The target was deoxynucleoside kinase from Caligidae.

Target sequence: MLLTNTLIRRAVRFRMQTIVDHCRQLHQGDKSARPKRPYTIVVEGNIGAGKTTFLQDIKELSPPGLIEVIEEPVDEWQAYKDKFNLMDMMYQDPKKWSFLFQVQVQLSMMKKYKTPYSRPIRIMERSLLSARFCFVENLYNNGFLEDAELHMLNDLYNFVIEHDCFICQTDLIVYLRTSPETAYQRMLQRSRSKAEKALPYNQFVQIHELHEDWLFRKTKFQPLSSRVVVIDGDEELEKMRLNYDEYQKVLLEDLPNL

Starting nanobody, numbered sequentially rather than by an antibody scheme: QVQLQESGGGSVQAGGSLKLSCAASGRTDSIYAMGWFRQAPGQDREFVATITRGGTALYADSVKGRFTISRDNAKNTGYLQMNSLKPEDTAVYYCAADDIYYIGKKDEFDYWGQGTQVTVSS

The two are predicted to dock like this:
Amino acid sequence: MLLTNTLIRRAVRFRMQTIVDHCRQLHQGDKSARPKRPYTIVVEGNIGAGKTTFLQDIKELSPPGLIEVIEEPVDEWQAYKDKFNLMDMMYQDPKKWSFLFQVQVQLSMMKKYKTPYSRPIRIMERSLLSARFCFVENLYNNGFLEDAELHMLNDLYNFVIEHDCFICQTDLIVYLRTSPETAYQRMLQRSRSKAEKALPYNQFVQIHELHEDWLFRKTKFQPLSSRVVVIDGDEELEKMRLNYDEYQKVLLEDLPNL
Amino acid sequence: QVQLQESGGGSVQAGGSLKLSCAASGRTDSIYAMGWFRQAPGQDREFVATITRGGTALYADSVKGRFTISRDNAKNTGYLQMNSLKPEDTAVYYCAADDIYYIGKKDEFDYWGQGTQVTVSS
Repeated sequence: MLLTNTLIRRAVRFRMQTIVDHCRQLHQGDKSARPKRPYTIVVEGNIGAGKTTFLQDIKELSPPGLIEVIEEPVDEWQAYKDKFNLMDMMYQDPKKWSFLFQVQVQLSMMKKYKTPYSRPIRIMERSLLSARFCFVENLYNNGFLEDAELHMLNDLYNFVIEHDCFICQTDLIVYLRTSPETAYQRMLQRSRSKAEKALPYNQFVQIHELHEDWLFRKTKFQPLSSRVVVIDGDEELEKMRLNYDEYQKVLLEDLPNL
Repeated sequence: QVQLQESGGGSVQAGGSLKLSCAASGRTDSIYAMGWFRQAPGQDREFVATITRGGTALYADSVKGRFTISRDNAKNTGYLQMNSLKPEDTAVYYCAADDIYYIGKKDEFDYWGQGTQVTVSS
């Protein structure tokens, strides 16, 4: 008899957190011949939280040659093989397409981690962690992924983390913490795709709560491998720009001689 | 569970100095941010200063140039050096700590001390 859905979810979450913790321990203590990677900051937050604007501001306001900004590959999700908008397909029929879309998300995000670096700091829009802990989790909780599909996504995630543990590690998570109402209004006003505008508000709130449980309350998945800095995403954009020097000092404080 | 104990409060005349200490105990290895707040009678709690484990300090405008926050990570202790004290600085001073740093909302700390009184007479 198969394990219950709750027991399967517990076993999967425990295994994933153990792998993340192991990678952090290796990174901190291992001086051996592992490849170098850039200092990696990940900006996390709900749809509409203001992540892309925040990243564009960092890119424009930072000294040349210091920071490389890597955005989510949304254009790739909307034009798979120059033909399929997997993102639109998933939002229009999530029970049919959520698994296929999440496979594309995990593969495309992994390719971003493996991009050859040319700058000492890498700032990424979201991560493999948020893909698994927030978005896959939400789809499964809403019944849009079968048990076998969740297992396959977990196996893919674990395989990637185990094989590319060092290169995928995150040094700092910036949680752009935006209220669901503010993020939803921003999403409606400035969305990159029509599919995101069709997202039901209650599912949008559920995704917010998964970020809260992961990064703020620390009651689910816990960010044990990374520091977390929270930025008030409800703050007006112009006030956030006035505070850029403070943000930069906090975000870069762990870097030697920068 | 983290416990915070303030010390170093007292009475001084205007223009004087005090140094507050905040000793953290318990599960202190994850503390990232430490901060000081103050509350005068009949007023809301006010941000004074924060410091990260990496040494990045932020100050309220009312104390910039007069107060210095610091920490000794090996001793799990934070400090607030208060110089050029004014009667307006009279308050109960609270230490706070968290494993998260919240830039936009300074009073979002999980752990708080019981407070120490600072009184500045004219």

All structures and binding changes described here are computational predictions, not experimental observations.

With Leu58→Phe + Tyr102→Asp, the binder was predicted to bind far less tightly. No reliable complex emerged, so the starting design remained the baseline. Leu58 in CDR2 had touched the target's Glu246, while Tyr102 in CDR3 had hydrogen-bonded to its Arg177 and lain against Phe216, Val230 and Asp232. Trading that ring for a carboxylate near hydrophobic and acidic groups was plausibly costly, though Phe58 may have contributed.

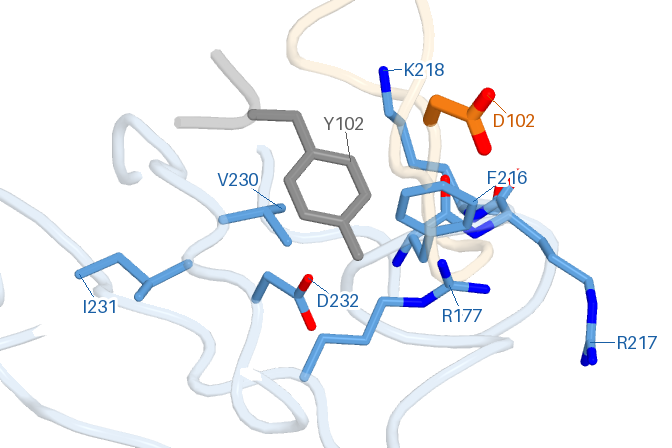
Tyr102→Asp laid onto the earlier pose near the target's Arg177, Phe216, Val230 and Asp232, with the old side chain gray, the new one orange and target residues blue. Here and below, any dashes link polar atoms that lie close in one sampled model; the text goes by what most predictions agree on, which may be fewer bonds.

One would have expected Arg53→Trp + Leu58→Ile to bind more tightly than the baseline, which it replaced. Arg53 in CDR2 had only grazed the target's Arg227, Trp53 found no stable partner, and Ile58 kept the contact with Glu246. In CDR1, Tyr32 lost its hydrogen bond to Arg227 but settled against the target's Val228 and Val229. That packing, or removing a positive charge near Arg227, may have helped.

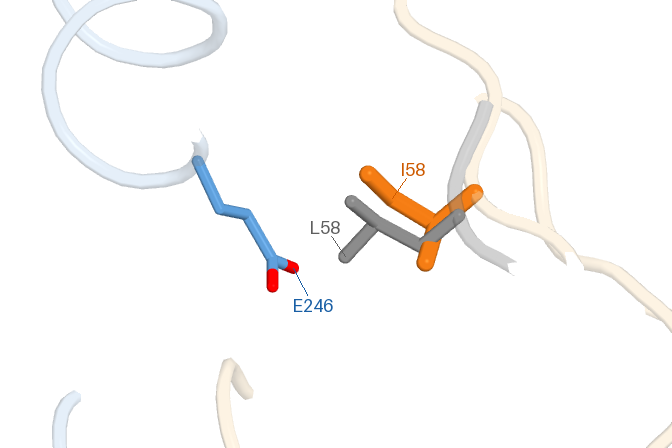
Leu58→Ile beside the target's Glu246.

Asp99→Glu + Tyr101→Phe, both in CDR3, was favorable for predicted binding and became the baseline. Asp99 had formed a salt bridge with the target's Lys218, whereas the longer Glu99 rested against Lys218 and Leu224. Phe101 gave up a hydrogen bond to the target's Glu246 but preserved the backbone pairing with Val228 and Val230. Neither lost polar interaction seemed essential.

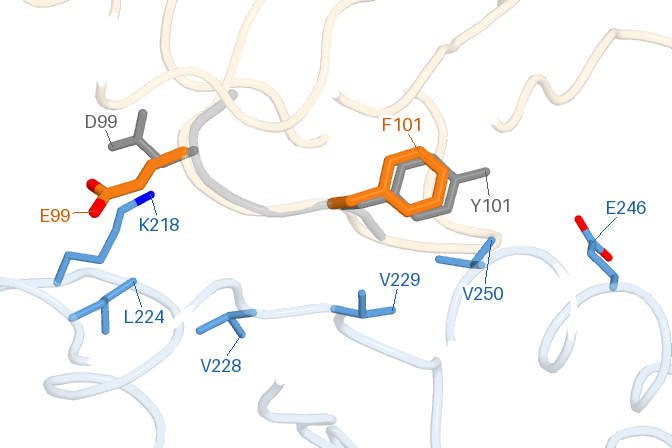
Asp99→Glu + Tyr101→Phe among the target's Lys218, Leu224, Val228 and Glu246.

What Glu99→Ile + Ile100→Ser did to computed binding was weaken it sharply. Ile99 no longer reached the target's Leu224, and Ser100 kept Val228 but lost Phe216. The binder's Tyr102 also came away from Arg177. A small polar serine probably covered this hydrophobic patch poorly, although its effect was not isolated.

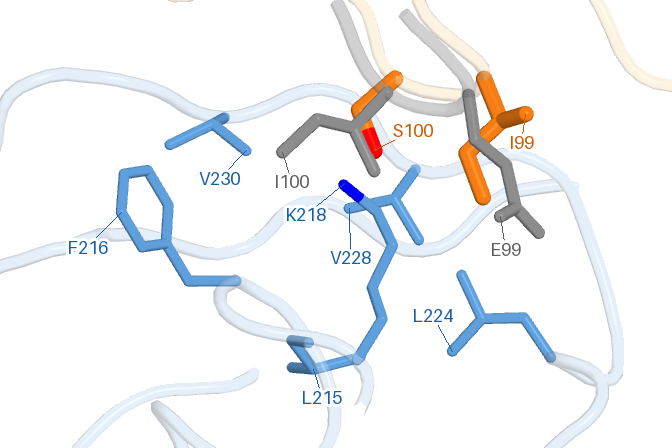
Glu99→Ile + Ile100→Ser near the target's Phe216, Lys218, Leu224 and Val228.

Introduced into the baseline, Gly54→Asn + Glu108→Asp produced a large loss in predicted binding. The backbone of Gly54 in CDR2 had hydrogen-bonded to the target's Glu253; Asn54 merely leaned on that residue and bonded to Asp254 instead. Asp108 in CDR3 gained a salt bridge with the target's Arg177 as Tyr102 lost hold of it. The new polar contacts apparently did not repay those displaced.

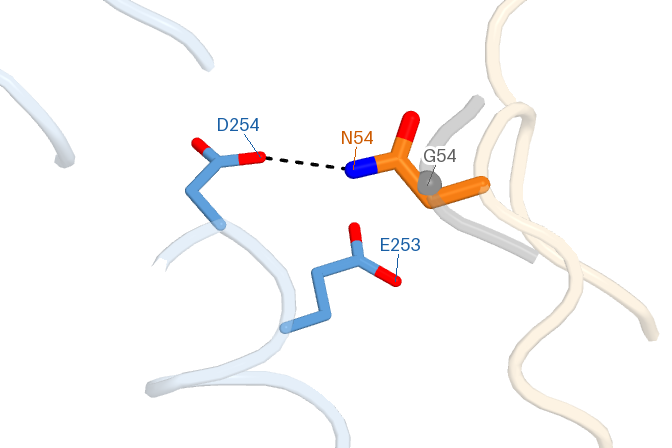
Gly54→Asn beside the target's Glu253 and Asp254.

With Gly54→Lys + Tyr102→Trp, the modelled binder held the target much less tightly. Lys54 also forfeited the backbone hydrogen bond to the target's Glu253, and formed no salt bridge in return. Trp102 still covered Arg177, Phe216 and Val230, but lost the hydrogen bond to Arg177 and the contacts with Ile231 and Asp232. Either substitution could have been responsible.

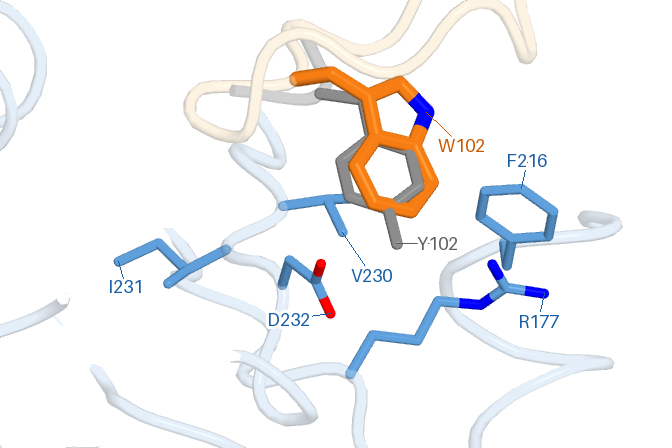
Tyr102→Trp among the target's Arg177, Phe216, Val230, Ile231 and Asp232.

The Thr52→Arg + Tyr102→Trp mutant was expected to bind far more weakly than the baseline. It could not be placed convincingly on the target. Thr52 in CDR2 had hydrogen-bonded to the target's Glu253 at close range, and arginine may have been too long despite its complementary charge. Trp102 was again a suspect too.

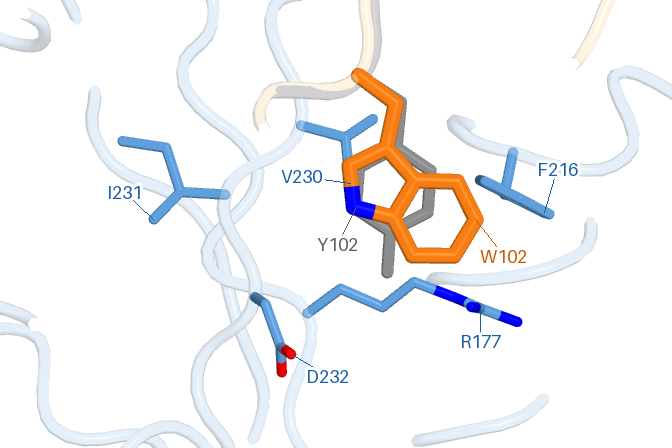
Tyr102→Trp with the target's Arg177, Phe216 and Val230.

Tyr32→Val + Trp53→Ser was unfavorable for predicted binding. Tyr32 had spanned the target's Arg227, Val228 and Val229 and hydrogen-bonded to Glu253, while Trp53 had by then settled against Arg227. Neither smaller replacement kept a stable contact, and new salt bridges elsewhere seemingly failed to compensate.

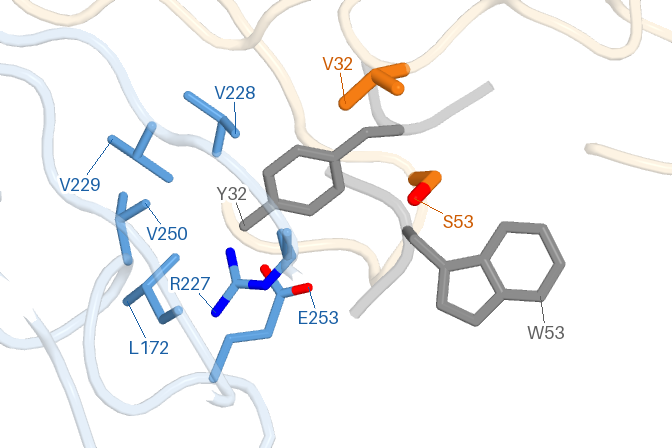
Tyr32→Val + Trp53→Ser near the target's Arg227, Val228, Val229 and Glu253.

Tyr32→Trp + Glu99→Lys weakened computed binding. Trp32 retained the packing on the target's Arg227, Val228 and Val229, but not the hydrogen bond to Glu253. Lys99 lost Leu224 and scarcely met the target's Lys218, as might be expected of like charges.

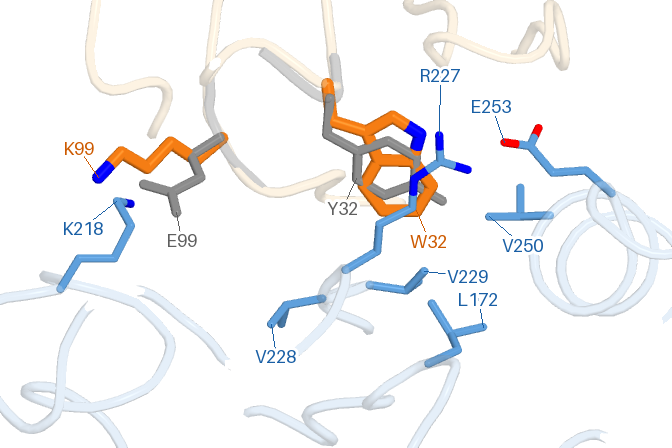
Tyr32→Trp + Glu99→Lys near the target's Lys218, Arg227, Val229 and Glu253.

In the baseline, Gly54→Phe + Ile103→Tyr caused a steep drop in predicted binding. There was no trustworthy pose to inspect. Ile103 in CDR3 had nestled among the target's Val229, Ile231, Tyr247 and Val250, with its backbone bonded to Val230. Tyrosine may have overfilled this hydrophobic pocket, while Phe54 added bulk beside Glu253.

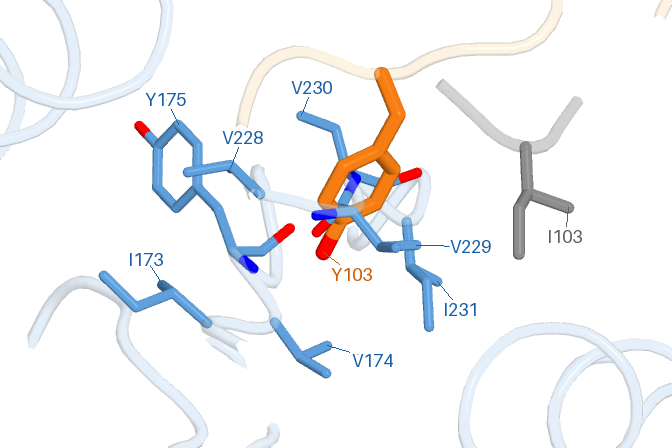
Ile103→Tyr laid onto the earlier pose near the target's Val229, Val230 and Ile231.

With Ile58→Leu + Glu99→Asp, the binder appeared in the model to bind less tightly. Both were reversions to the starting residues. Leu58 still touched the target's Glu246, and Asp99 recovered the salt bridge with Lys218 but lost Leu224, while Tyr102 slipped off Ile231. At least one of Ile58 and Glu99 was therefore useful, perhaps through better packing.

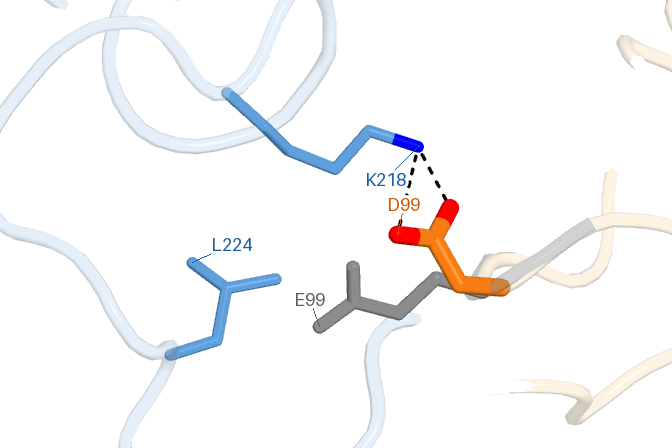
Glu99→Asp beside the target's Lys218 and Leu224.

One would have expected Thr52→Ser + Trp53→Val to bind more tightly than the baseline, and it was carried forward. Ser52 kept the hydrogen bond to the target's Glu253, and Val53 still touched Arg227. Tyr32 gained the target's Leu172 while losing its bond to Glu253, and Tyr102 let go of Arg177. Smaller CDR2 side chains may have allowed better seating, and those tyrosine hydrogen bonds proved dispensable here.

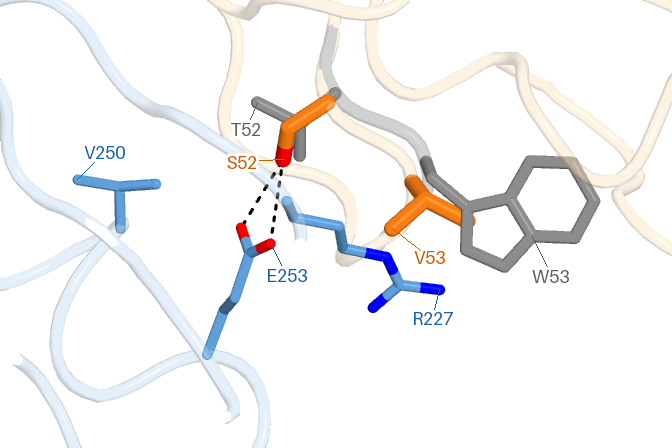
Thr52→Ser + Trp53→Val near the target's Arg227, Val250 and Glu253.

Ser52→Arg + Gly54→Lys was strongly unfavorable for predicted binding. No dependable binding mode was found. Both original residues had hydrogen-bonded to the target's Glu253, through the serine and the glycine backbone. Long cationic side chains again fared badly here, suggesting that fit mattered more than charge.

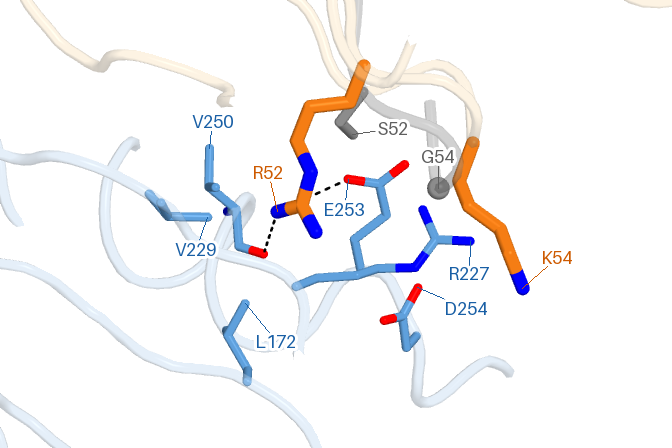
Ser52→Arg + Gly54→Lys near the target's Glu253 and Asp254.

What Asp107→Tyr + Glu108→Tyr did to modelled binding was strengthen it, making this mutant the baseline. Neither acidic CDR3 residue had a stable partner in the preceding design. Tyr107 remained free, but Tyr108 packed against the target's Phe216. The binder's Ile103 added a backbone hydrogen bond to Asp232, and its Lys105 formed a salt bridge with Glu235. Aromatic packing and longer backbone pairing plausibly outweighed the loss of Gly54's bond to Glu253.

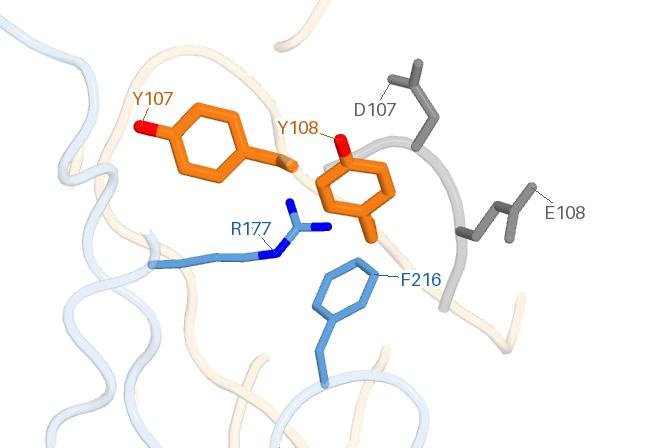
Asp107→Tyr + Glu108→Tyr near the target's Arg177 and Phe216.

Introduced into this baseline, Phe101→Trp + Ile103→Trp produced a large loss in computed binding. Both residues kept their backbone hydrogen bonds. Trp101 added the target's Val250, while Trp103 lost Val229 and reached Glu246. These modest shifts did not explain so large a decline, though crowding by the indoles was possible.

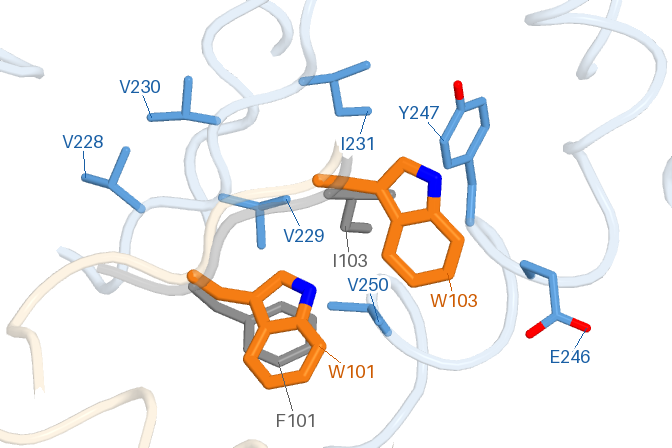
Phe101→Trp + Ile103→Trp among the target's Val229, Ile231, Glu246, Tyr247 and Val250.

With Ile103→Phe + Lys105→Tyr, the binder was predicted to bind less tightly. Phe103 kept the isoleucine's contacts and added the target's Glu246, but Tyr105 surrendered the salt bridge with Glu235 and found nothing in its place. That was the clearest loss, although an awkward fit of Phe103 could not be excluded.

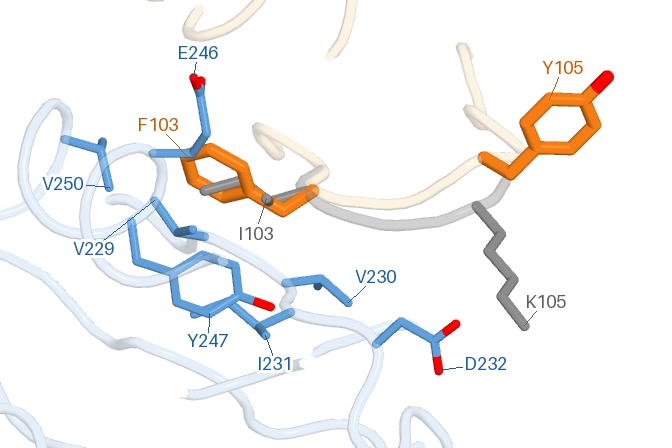
Ile103→Phe + Lys105→Tyr near the target's Val229, Ile231, Glu246 and Tyr247.

The best design was thus the Asp107→Tyr + Glu108→Tyr mutant, which also carried Ser52, Val53, Ile58, Glu99 and Phe101. It was predicted to bind far better than the start, with a confidently modelled interface.

Final sequence: QVQLQESGGGSVQAGGSLKLSCAASGRTDSIYAMGWFRQAPGQDREFVATISVGGTAIYADSVKGRFTISRDNAKNTGYLQMNSLKPEDTAVYYCAADEIFYIGKKYYFDYWGQGTQVTVSS

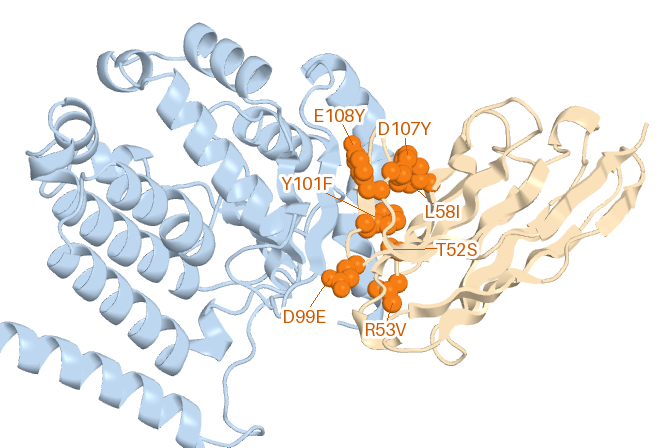
The final complex, with the target pale blue, the binder pale orange and side chains that differ from the start as orange spheres.

The predictions favored a binder whose CDR3 paired with the target's edge strand, using the backbones of residues 101 and 103 to bond to Val228, Val230 and Asp232. Hydrophobic side chains flanked that pairing: Ile100 on Val228 and Val230, Phe101 on Val229, Tyr102 and Tyr108 on Phe216, and Ile103 in the pocket formed by Val229, Ile231, Tyr247 and Val250. The binder's Tyr32 covered Leu172 and Arg227 through Val229, and its Lys105 paired with Glu235. In CDR2, compact residues were preferred, with the hydroxyls of Ser52 and Thr56 bonding to the target's Glu253 and Val53 resting on Arg227.

On the binder, the predictions argued against arginine at 52, replacing Gly54, Tyr32 or Tyr102, serine at 100, lysine at 99 and aromatic rings at 103. Because substitutions always came in pairs, these warnings were inferences, firmest where they recurred with different partners.